# Mutations in a minibinder against a Methanomicrobiales thioredoxin

Target sequence: MAVKVLSFYQDGCMGCLEQESINKEIEADLEIEIEAIDAKEHQEYISRYGLKVTPTTIILCDDQVVEKVEGILLQEEFLELLTKYL

Starting binder sequence: QKKKKKKRLKKRLKRWIKLMKEHRDIFLKYFEEMLKVLSKEEYEKVKSKGEDKDEQYDAFIEILEKYGEDEDSDEFIEKFLKFTDSHSNPIPKN

Predicted complex (target, then binder):
């Protein structure tokens, strides 16, 4: 099972700054890479994932969306979601 | 449990303080709204620095740091984080 995590952000987004900090801790704790994507630069992802706000976290398993979290995703909840697929 | 929640709240507040120090220019745009979480006494303490927003901001940070060290700060921290959690950033339509 190939797990991929996408973290969508935009400039000037307070919540995105907090999410970036949380993401660094998750990457270190689980030894995974979270792909940070500027939503404004990726119209194709906005359409594909129905992105409406930042931060938004997408978890993919074998290229399929298994989680979509709009707004801040705190570390404890993030770990709970990820352990379902790792 | 209350100890686990208190630890989480304190961790989150300390993270915000660090971010506010590192990204001052971004957070100054939200500063007047952030001041609304303060008590009247705390608000007046911040405003007593004069009209300089940078000095007011530093005073606000100092207040947050005191709450980060205070054992009985959960109510304030929850109020502050509820404010910050209410800010979603819509993705602009092209």
């Amino acid at each position: 099972m190939a797990v991929k995590v996408l973290s969508f952000y935009q400039d000037g987004c307070m919540g995105c700054l907090e999410q970036e900090s949380i993401n660094k801790e998750i990457e270190a704790d689980l030894e995974i890479e979270i792909e940070a994507i500027d939503a404004k630069e990726h119209q194709e992802y906005i359409s594909r994932y129905g992105l409406k706000v930042t931060p938004t976290t997408i978890i993919l398993c074998d290229d399929q969306v298994v989680e979509k979290v709009e707004g801040i995703l705190l570390q404890e909840e993030f770990l709970e979601l990820l352990t379902k697929y790792l | 449990q209350k100890k686990k929640k208190k630890k989480r709240l304190k961790k989150r507040l300390k993270r915000w303080i660090k971010l506010m120090k590192e990204h001052r220019d971004i957070f100054l745009k939200y500063f007047e709204e952030m001041l609304k979480v303060l008590s009247k006494e705390e608000y007046e303490k911040v405003k007593s620095k004069g009209e300089d927003k940078d000095e007011q901001y530093d005073a606000f940070i100092e207040i947050l740091e005191k709450y980060g060290e205070d054992e009985d700060s959960d109510e304030f921290i929850e109020k502050f984080l509820k404010f910050t959690d209410s800010h979603s950033n819509p993705i602009p339509k092209n």

The 94-residue starting binder met the thioredoxin in three areas. Basic residues on its first helix faced the target's acidic E18 and E25. Nonpolar and aromatic residues from its first two helices gathered around the target's M14 and L17. Its C-terminal tail ran past the target's Q10 and C13 and made backbone hydrogen bonds with target loop residues K52 and T54.

All structures here were predicted, and every binding outcome was computed from them rather than measured. Each mutant was made from, and compared with, the best design so far, called the incumbent.

## R8Q

Binder R8, on the first helix, rested against the target's E76. Replacing it with glutamine was predicted to be tolerated, and the incumbent stayed. Q8 only grazed target L74 and E76, and binder R15 lost its salt bridge to target E18. Neither that bridge nor the charge at position 8 appeared to contribute much.

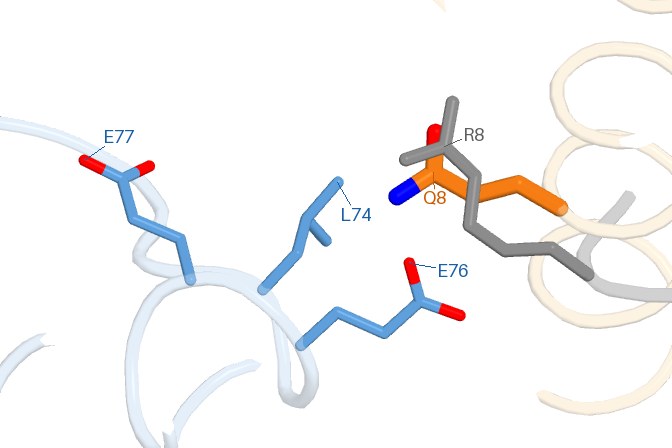
R8Q beside target L74, E76 and E77, with the old side chain in gray, the new one in orange and target residues in blue. Each close-up shows one of several predicted models, with close polar atoms joined by dashes; only those that persist from model to model count as bonds in the text.

## H23D

Binder H23, in the loop after the first helix, lay against target L17. Aspartate here was computed to be neutral and was not kept. D23 had no lasting contact, and the salt bridges from binder K11 to target E25 and binder R15 to target E18 disappeared. Binder N89 gained a hydrogen bond to the target's G12 backbone, which may have offset these losses.

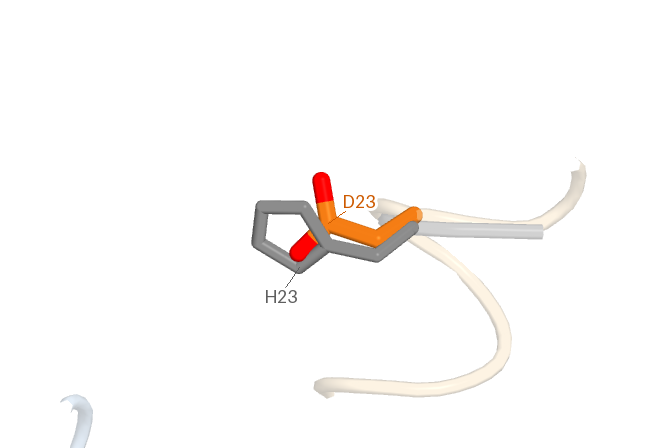
H23D, with the old binder laid onto the new pose and no target residue near enough to draw.

## L19K

Binder L19, on the first helix, sat against target L17 and E18. The lysine mutant was predicted to bind more weakly and was dropped. K19 still touched L17 and formed a salt bridge with target E20, but binder K11 lost its hydrogen bond to target Q75, and binder R15 its packing against target S21. The new charge pair apparently did not repay the poorer fit along the helix.

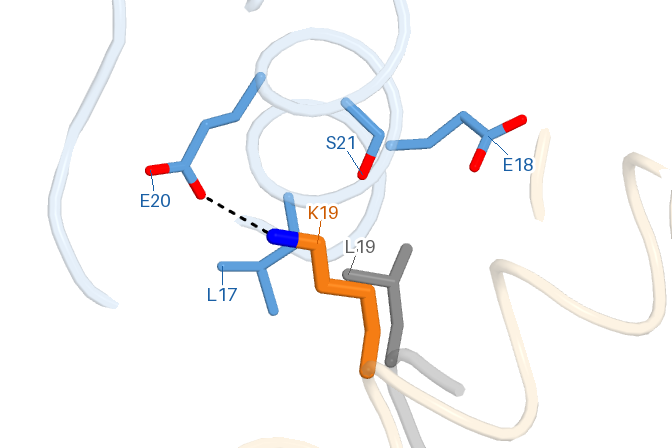
L19K with target L17, E18, E20 and S21.

## R15M+L19Y+F27Q+Y30F

Binder R15 formed salt bridges with target E18 and E25 and a hydrogen bond with S21. Binder L19, F27 and Y30 together covered target M14 and L17, and Y30 also hydrogen-bonded to the target's G12 backbone. Changing all four was predicted to be severely damaging, and the incumbent stood.

The mutant could not be placed reliably on the target. It had lost a charge, an aromatic ring on the nonpolar patch and a hydrogen-bonding hydroxyl, and had gained bulk at position 19. Any of these could have contributed.

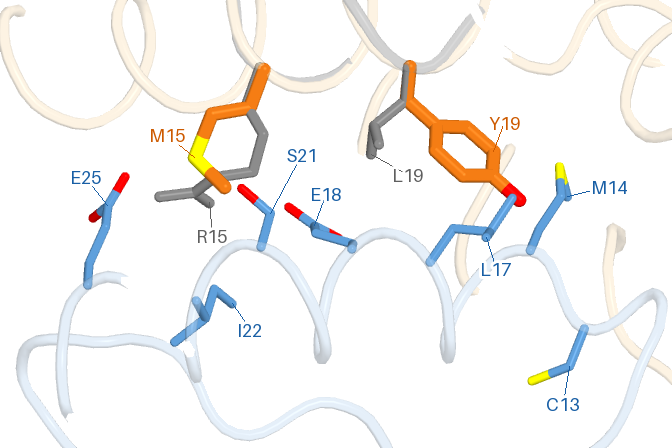
R15M and L19Y, with the mutant laid onto the earlier design's pose beside target C13, M14, L17, E18, S21, I22 and E25.

## W16Q+E33L+N89F+P92F

Binder W16 touched target M14 and hydrogen-bonded to E18, while binder E33 had no stable contact. In the tail, N89 met target Q10, C13 and T54, and P92 leaned on target K40. The combination was predicted to be tolerated but was not carried forward.

Q16 and F89 made only glancing contacts, and L33 and F92 made no steady ones. Binder R12 and R15 gained packing against target E18, perhaps in compensation, though the contacts did not fully explain why so much could be lost without cost.

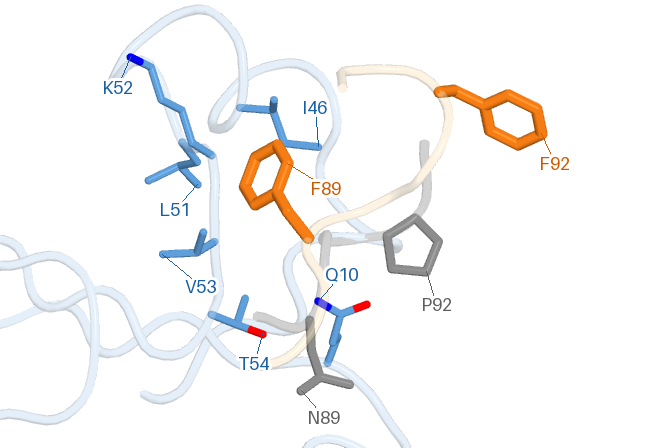
N89F and P92F, with the old binder laid onto the new pose, near target Q10, I46, L51, K52, V53 and T54.

## L19W

Binder L19, in contact with target L17 and E18, was changed to tryptophan. This was computed to be unfavorable, so leucine stayed. W19 kept both contacts and also reached target S21. However, binder K11 lost its hydrogen bond to target Q75, binder R15 its salt bridge to target E18, and binder I26 its contact with target L17. The large ring probably gained its own contact at its neighbors' expense.

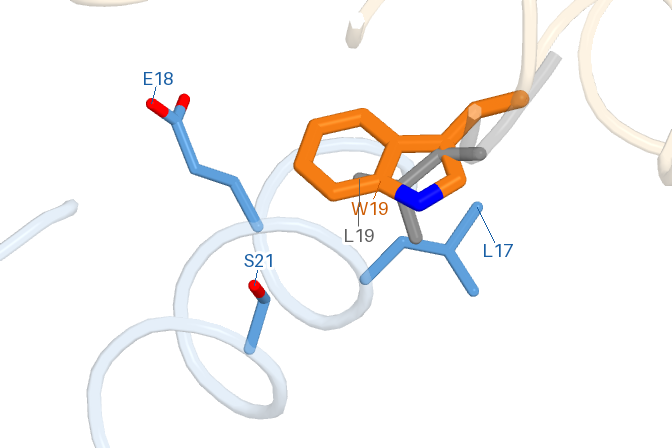
L19W with target L17, E18 and S21.

## R15Q+L19K+F27Y+I91V

Binder R15 paired with target E18 and E25, and binder L19 and F27 both touched target L17. In the tail, I91 sat in a pocket formed by target A39, I46 and L51 through T54. The mutant was predicted to bind far more weakly and was discarded.

No dependable model of the complex emerged. L19K had already been unfavorable alone. The lost charge at 15, the added hydroxyl at 27 and the shorter side chain at 91 may have compounded it, but their effects could not be separated.

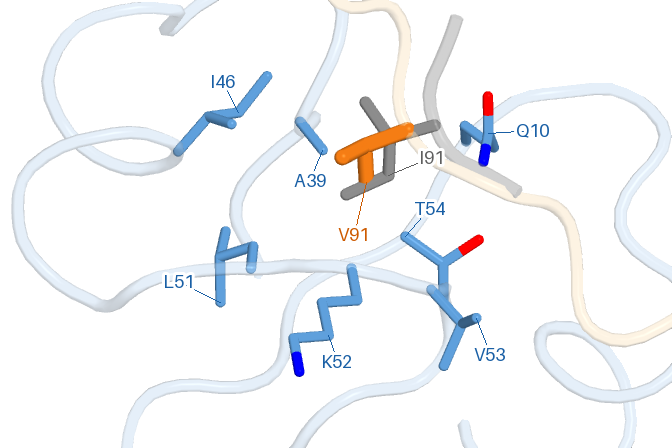
I91V with target Q10, A39, I46, L51, K52, V53 and T54.

## N89Y

Binder N89 lay against target Q10 and C13, and its backbone hydrogen-bonded to Q10 and T54. Tyrosine here was predicted to be strongly advantageous, and this mutant became the incumbent.

Y89 kept both backbone bonds, spread its ring across target C13, M14, G15 and T54, and added a hydrogen bond to the G15 backbone. The likely benefit was a ring that filled space beyond asparagine's reach while delivering a hydroxyl to a backbone partner. That apparently outweighed the lost salt bridge from binder R15 to target E18 and the reduced packing of binder H87 and S88.

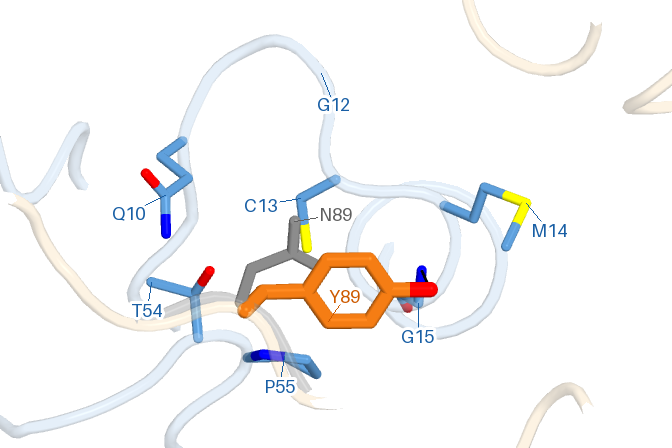
N89Y with target Q10, G12, C13, M14, G15, T54 and P55.

## R15K+F27V+Y89F+P90L

In the new incumbent, binder R15 engaged target S21 and E25, and binder F27 covered target M14 and L17. In the tail, Y89 bonded to target G15, and the P90 backbone to target Q10. These mutations together were computed to be highly unfavorable and were not kept.

K15 reproduced the arginine's contacts, but V27 scarcely reached the target. F89, having no hydroxyl, lost the G15 bond, and L90 lost the bond to Q10. The damage more plausibly came from these latter changes, though none was isolated.

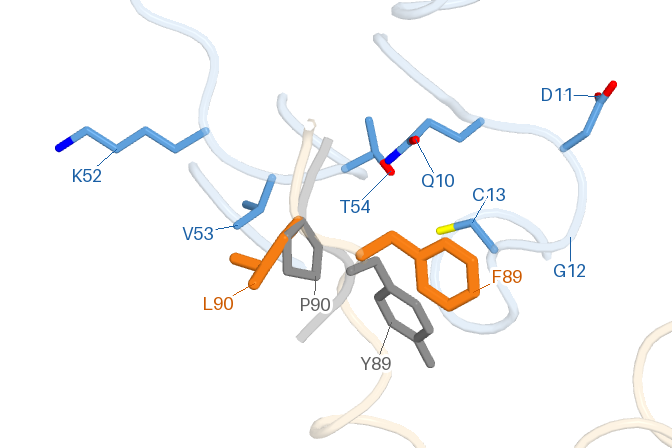
Y89F and P90L with target Q10, D11, G12, C13, K52, V53 and T54.

## R12L+L19F+Y30G+Y89L

Binder R12 formed a salt bridge with target E18 and touched L74, while binder L19 met target L17 and E18. Binder Y30 and Y89 each touched target M14 and bonded to the backbone nearby. The mutant was predicted to bind much more weakly, leaving the incumbent in place.

Its position on the target was too uncertain for contacts to be read. Removing both tyrosines and a charge pair probably weakened several parts of the interface at once.

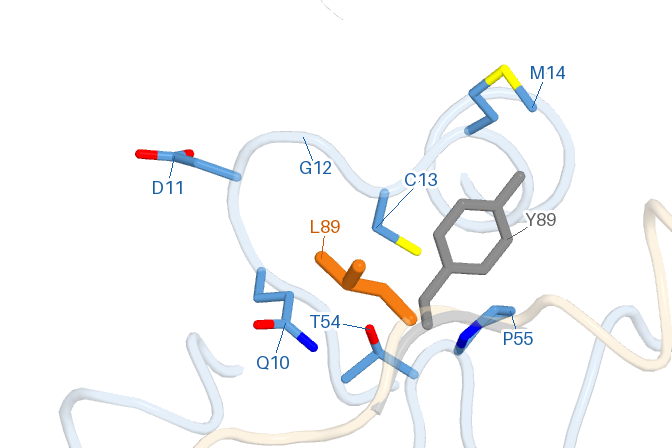
Y89L with target Q10, D11, G12, C13, M14, T54 and P55.

## R8K+R15V+Y89P+P90V

Binder R8 and R15 formed salt bridges with target E76 and E25, respectively. Binder Y89 covered target C13 through G15, and binder P90 bonded to target Q10. This set was predicted to be very damaging and was rejected.

K8 kept its salt bridge, and the tail was still modelled with backbone bonds to the target. However, V15 lost the E25 pairing, and P89 reached neither M14 nor G15. Backbone attachment seemed unable to substitute for those side chains.

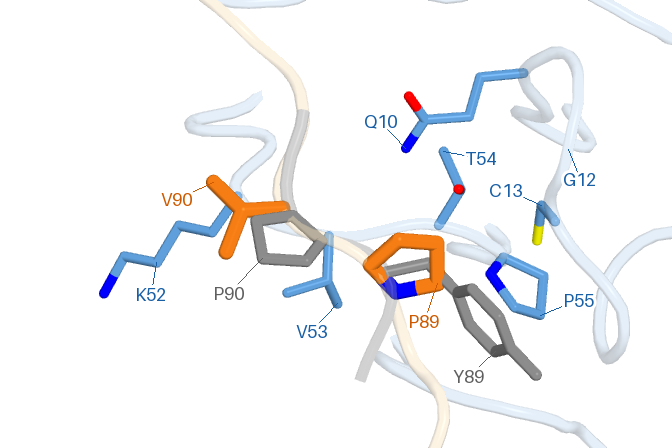
Y89P and P90V with target Q10, G12, C13, K52, V53, T54 and P55.

## K93N

Binder K93, near the tip of the tail, had no persistent contact with the target. Asparagine was computed to make no appreciable difference, and the incumbent was retained. N93 found no partner either, as expected of a position outside the interface.

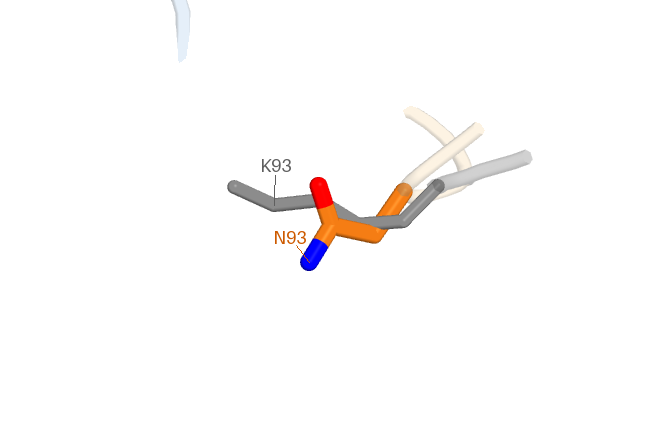
K93N, with no target residue close enough to draw.

## S88P

Binder S88, immediately before Y89, only brushed target V53. Proline here was computed to be strongly unfavorable and was not adopted.

P88 packed more fully against V53, but Y89 shifted toward target Q10 and G12, losing its M14 contact and its hydrogen bond to G15. Binder M34 also lost contact with M14. Proline restricts the backbone, and here it probably steered the neighboring tyrosine out of position.

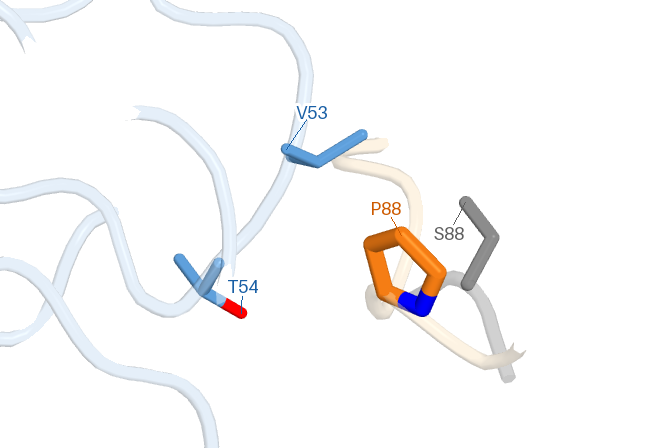
S88P with target V53 and T54.

## R15I+Y30T+D85L+Y89K

Binder R15 bonded to target S21 and E25, and binder Y30 and Y89 to the target backbone at G12 and G15, respectively. Binder D85 sat near the like-charged target E18. The combined mutant was predicted to bind far more weakly and was set aside.

I15 made only faint contact, and T30 touched target M14 without the G12 bond. K89 bonded to the backbone of target D11 instead of G15. L85 had no steady contact, and any relief of charge repulsion was apparently outweighed by the other changes.

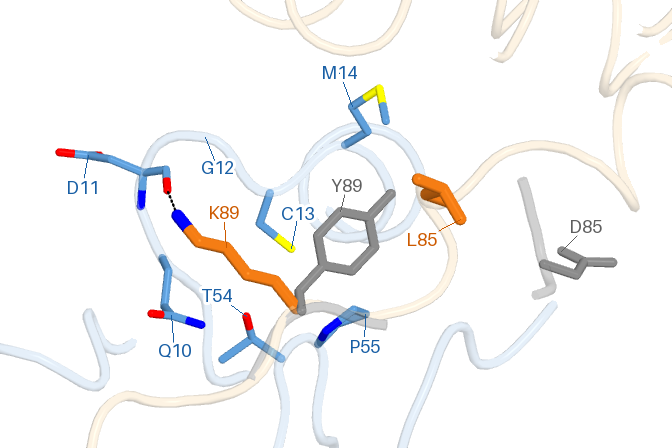
Y89K and D85L with target Q10, D11, G12, C13, M14, T54 and P55.

## I91L

Binder I91 nestled among target A39 and L51 through T54, with a backbone hydrogen bond to K52. Leucine was predicted to be tolerated, though isoleucine remained in the incumbent. L91 made the same contacts, suggesting that the pocket accepted either branching pattern in an aliphatic side chain of this size.

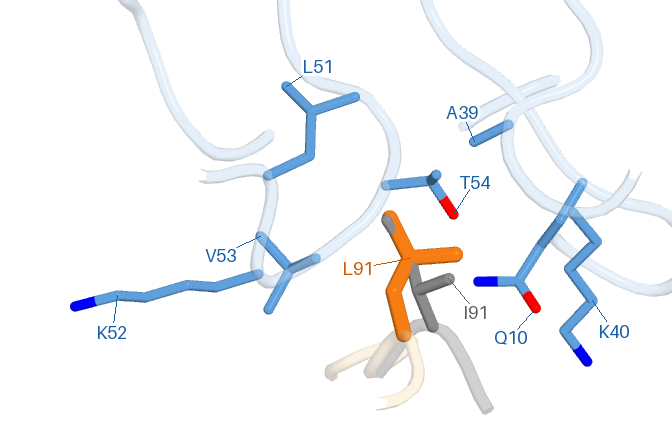
I91L with target Q10, A39, K40, L51, K52, V53 and T54.

## W16L+I26V+L81H+T84V

Binder W16 touched target M14 and hydrogen-bonded to E18, and binder I26 lay on target G12 and L17. L81 and T84, on the binder's fifth helix, had no stable target contacts. The mutant was predicted to bind more tightly and became the incumbent.

L16 touched only E18, without the hydrogen bond, while V26 added M14 to the isoleucine's contacts. H81 stayed off the target and V84 grazed E18. Binder H87 regained contact with M14 as binder M34 lost it. Repacking around M14 may explain the gain, but no single mutation could be credited.

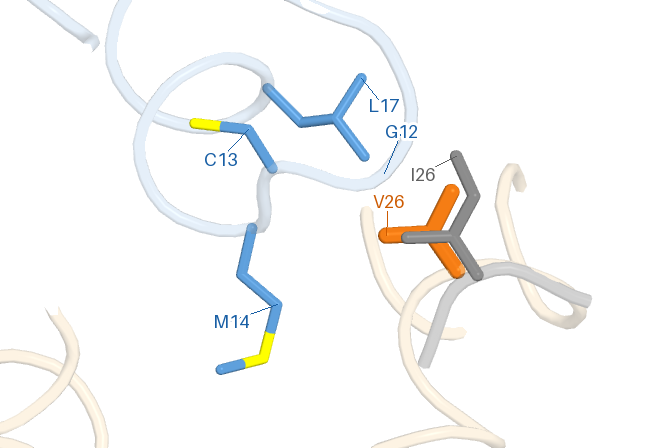
I26V with target G12, C13, M14 and L17.

## The final design

The best design carried W16L+I26V+L81H+T84V+N89Y. It was predicted to bind far more tightly than the starting binder, and its interface was modelled with confidence.

Final binder sequence: QKKKKKKRLKKRLKRLIKLMKEHRDVFLKYFEEMLKVLSKEEYEKVKSKGEDKDEQYDAFIEILEKYGEDEDSDEFIEKFHKFVDSHSYPIPKN

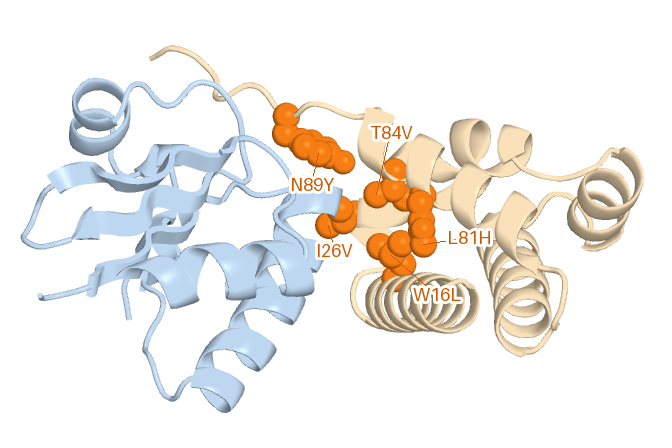
The final complex, with the target in pale blue, the binder in pale orange and side chains that differ from the start as orange spheres.

## What the predictions favored

The clearest preference was for tyrosine at binder position 89, with its ring against target C13, M14 and T54 and its hydroxyl bonded to the G15 backbone. Every mutant that replaced it was computed to be much worse, although each carried other mutations too. The favored tail also kept backbone bonds to target Q10, K52 and T54, with isoleucine or leucine at position 91.

Over target M14 and L17, the predictions favored a close nonpolar cover, supplied in the final design by binder L19, V26, F27, Y30 and F83. Binder Y30 also bonded to the target's G12 backbone. Opposite target E18 and E25, the best design kept the basic K11, R12 and R15, though none was tested alone. Binder positions 8, 23 and 93 accepted the polar substitutions tried, and tryptophan at 16 was dispensable.

The predictions argued against lysine or tryptophan at binder position 19 and proline at 88. Each gained a local contact while its neighbors lost theirs, so a mutation against this target was best judged by its effect on the whole modelled interface.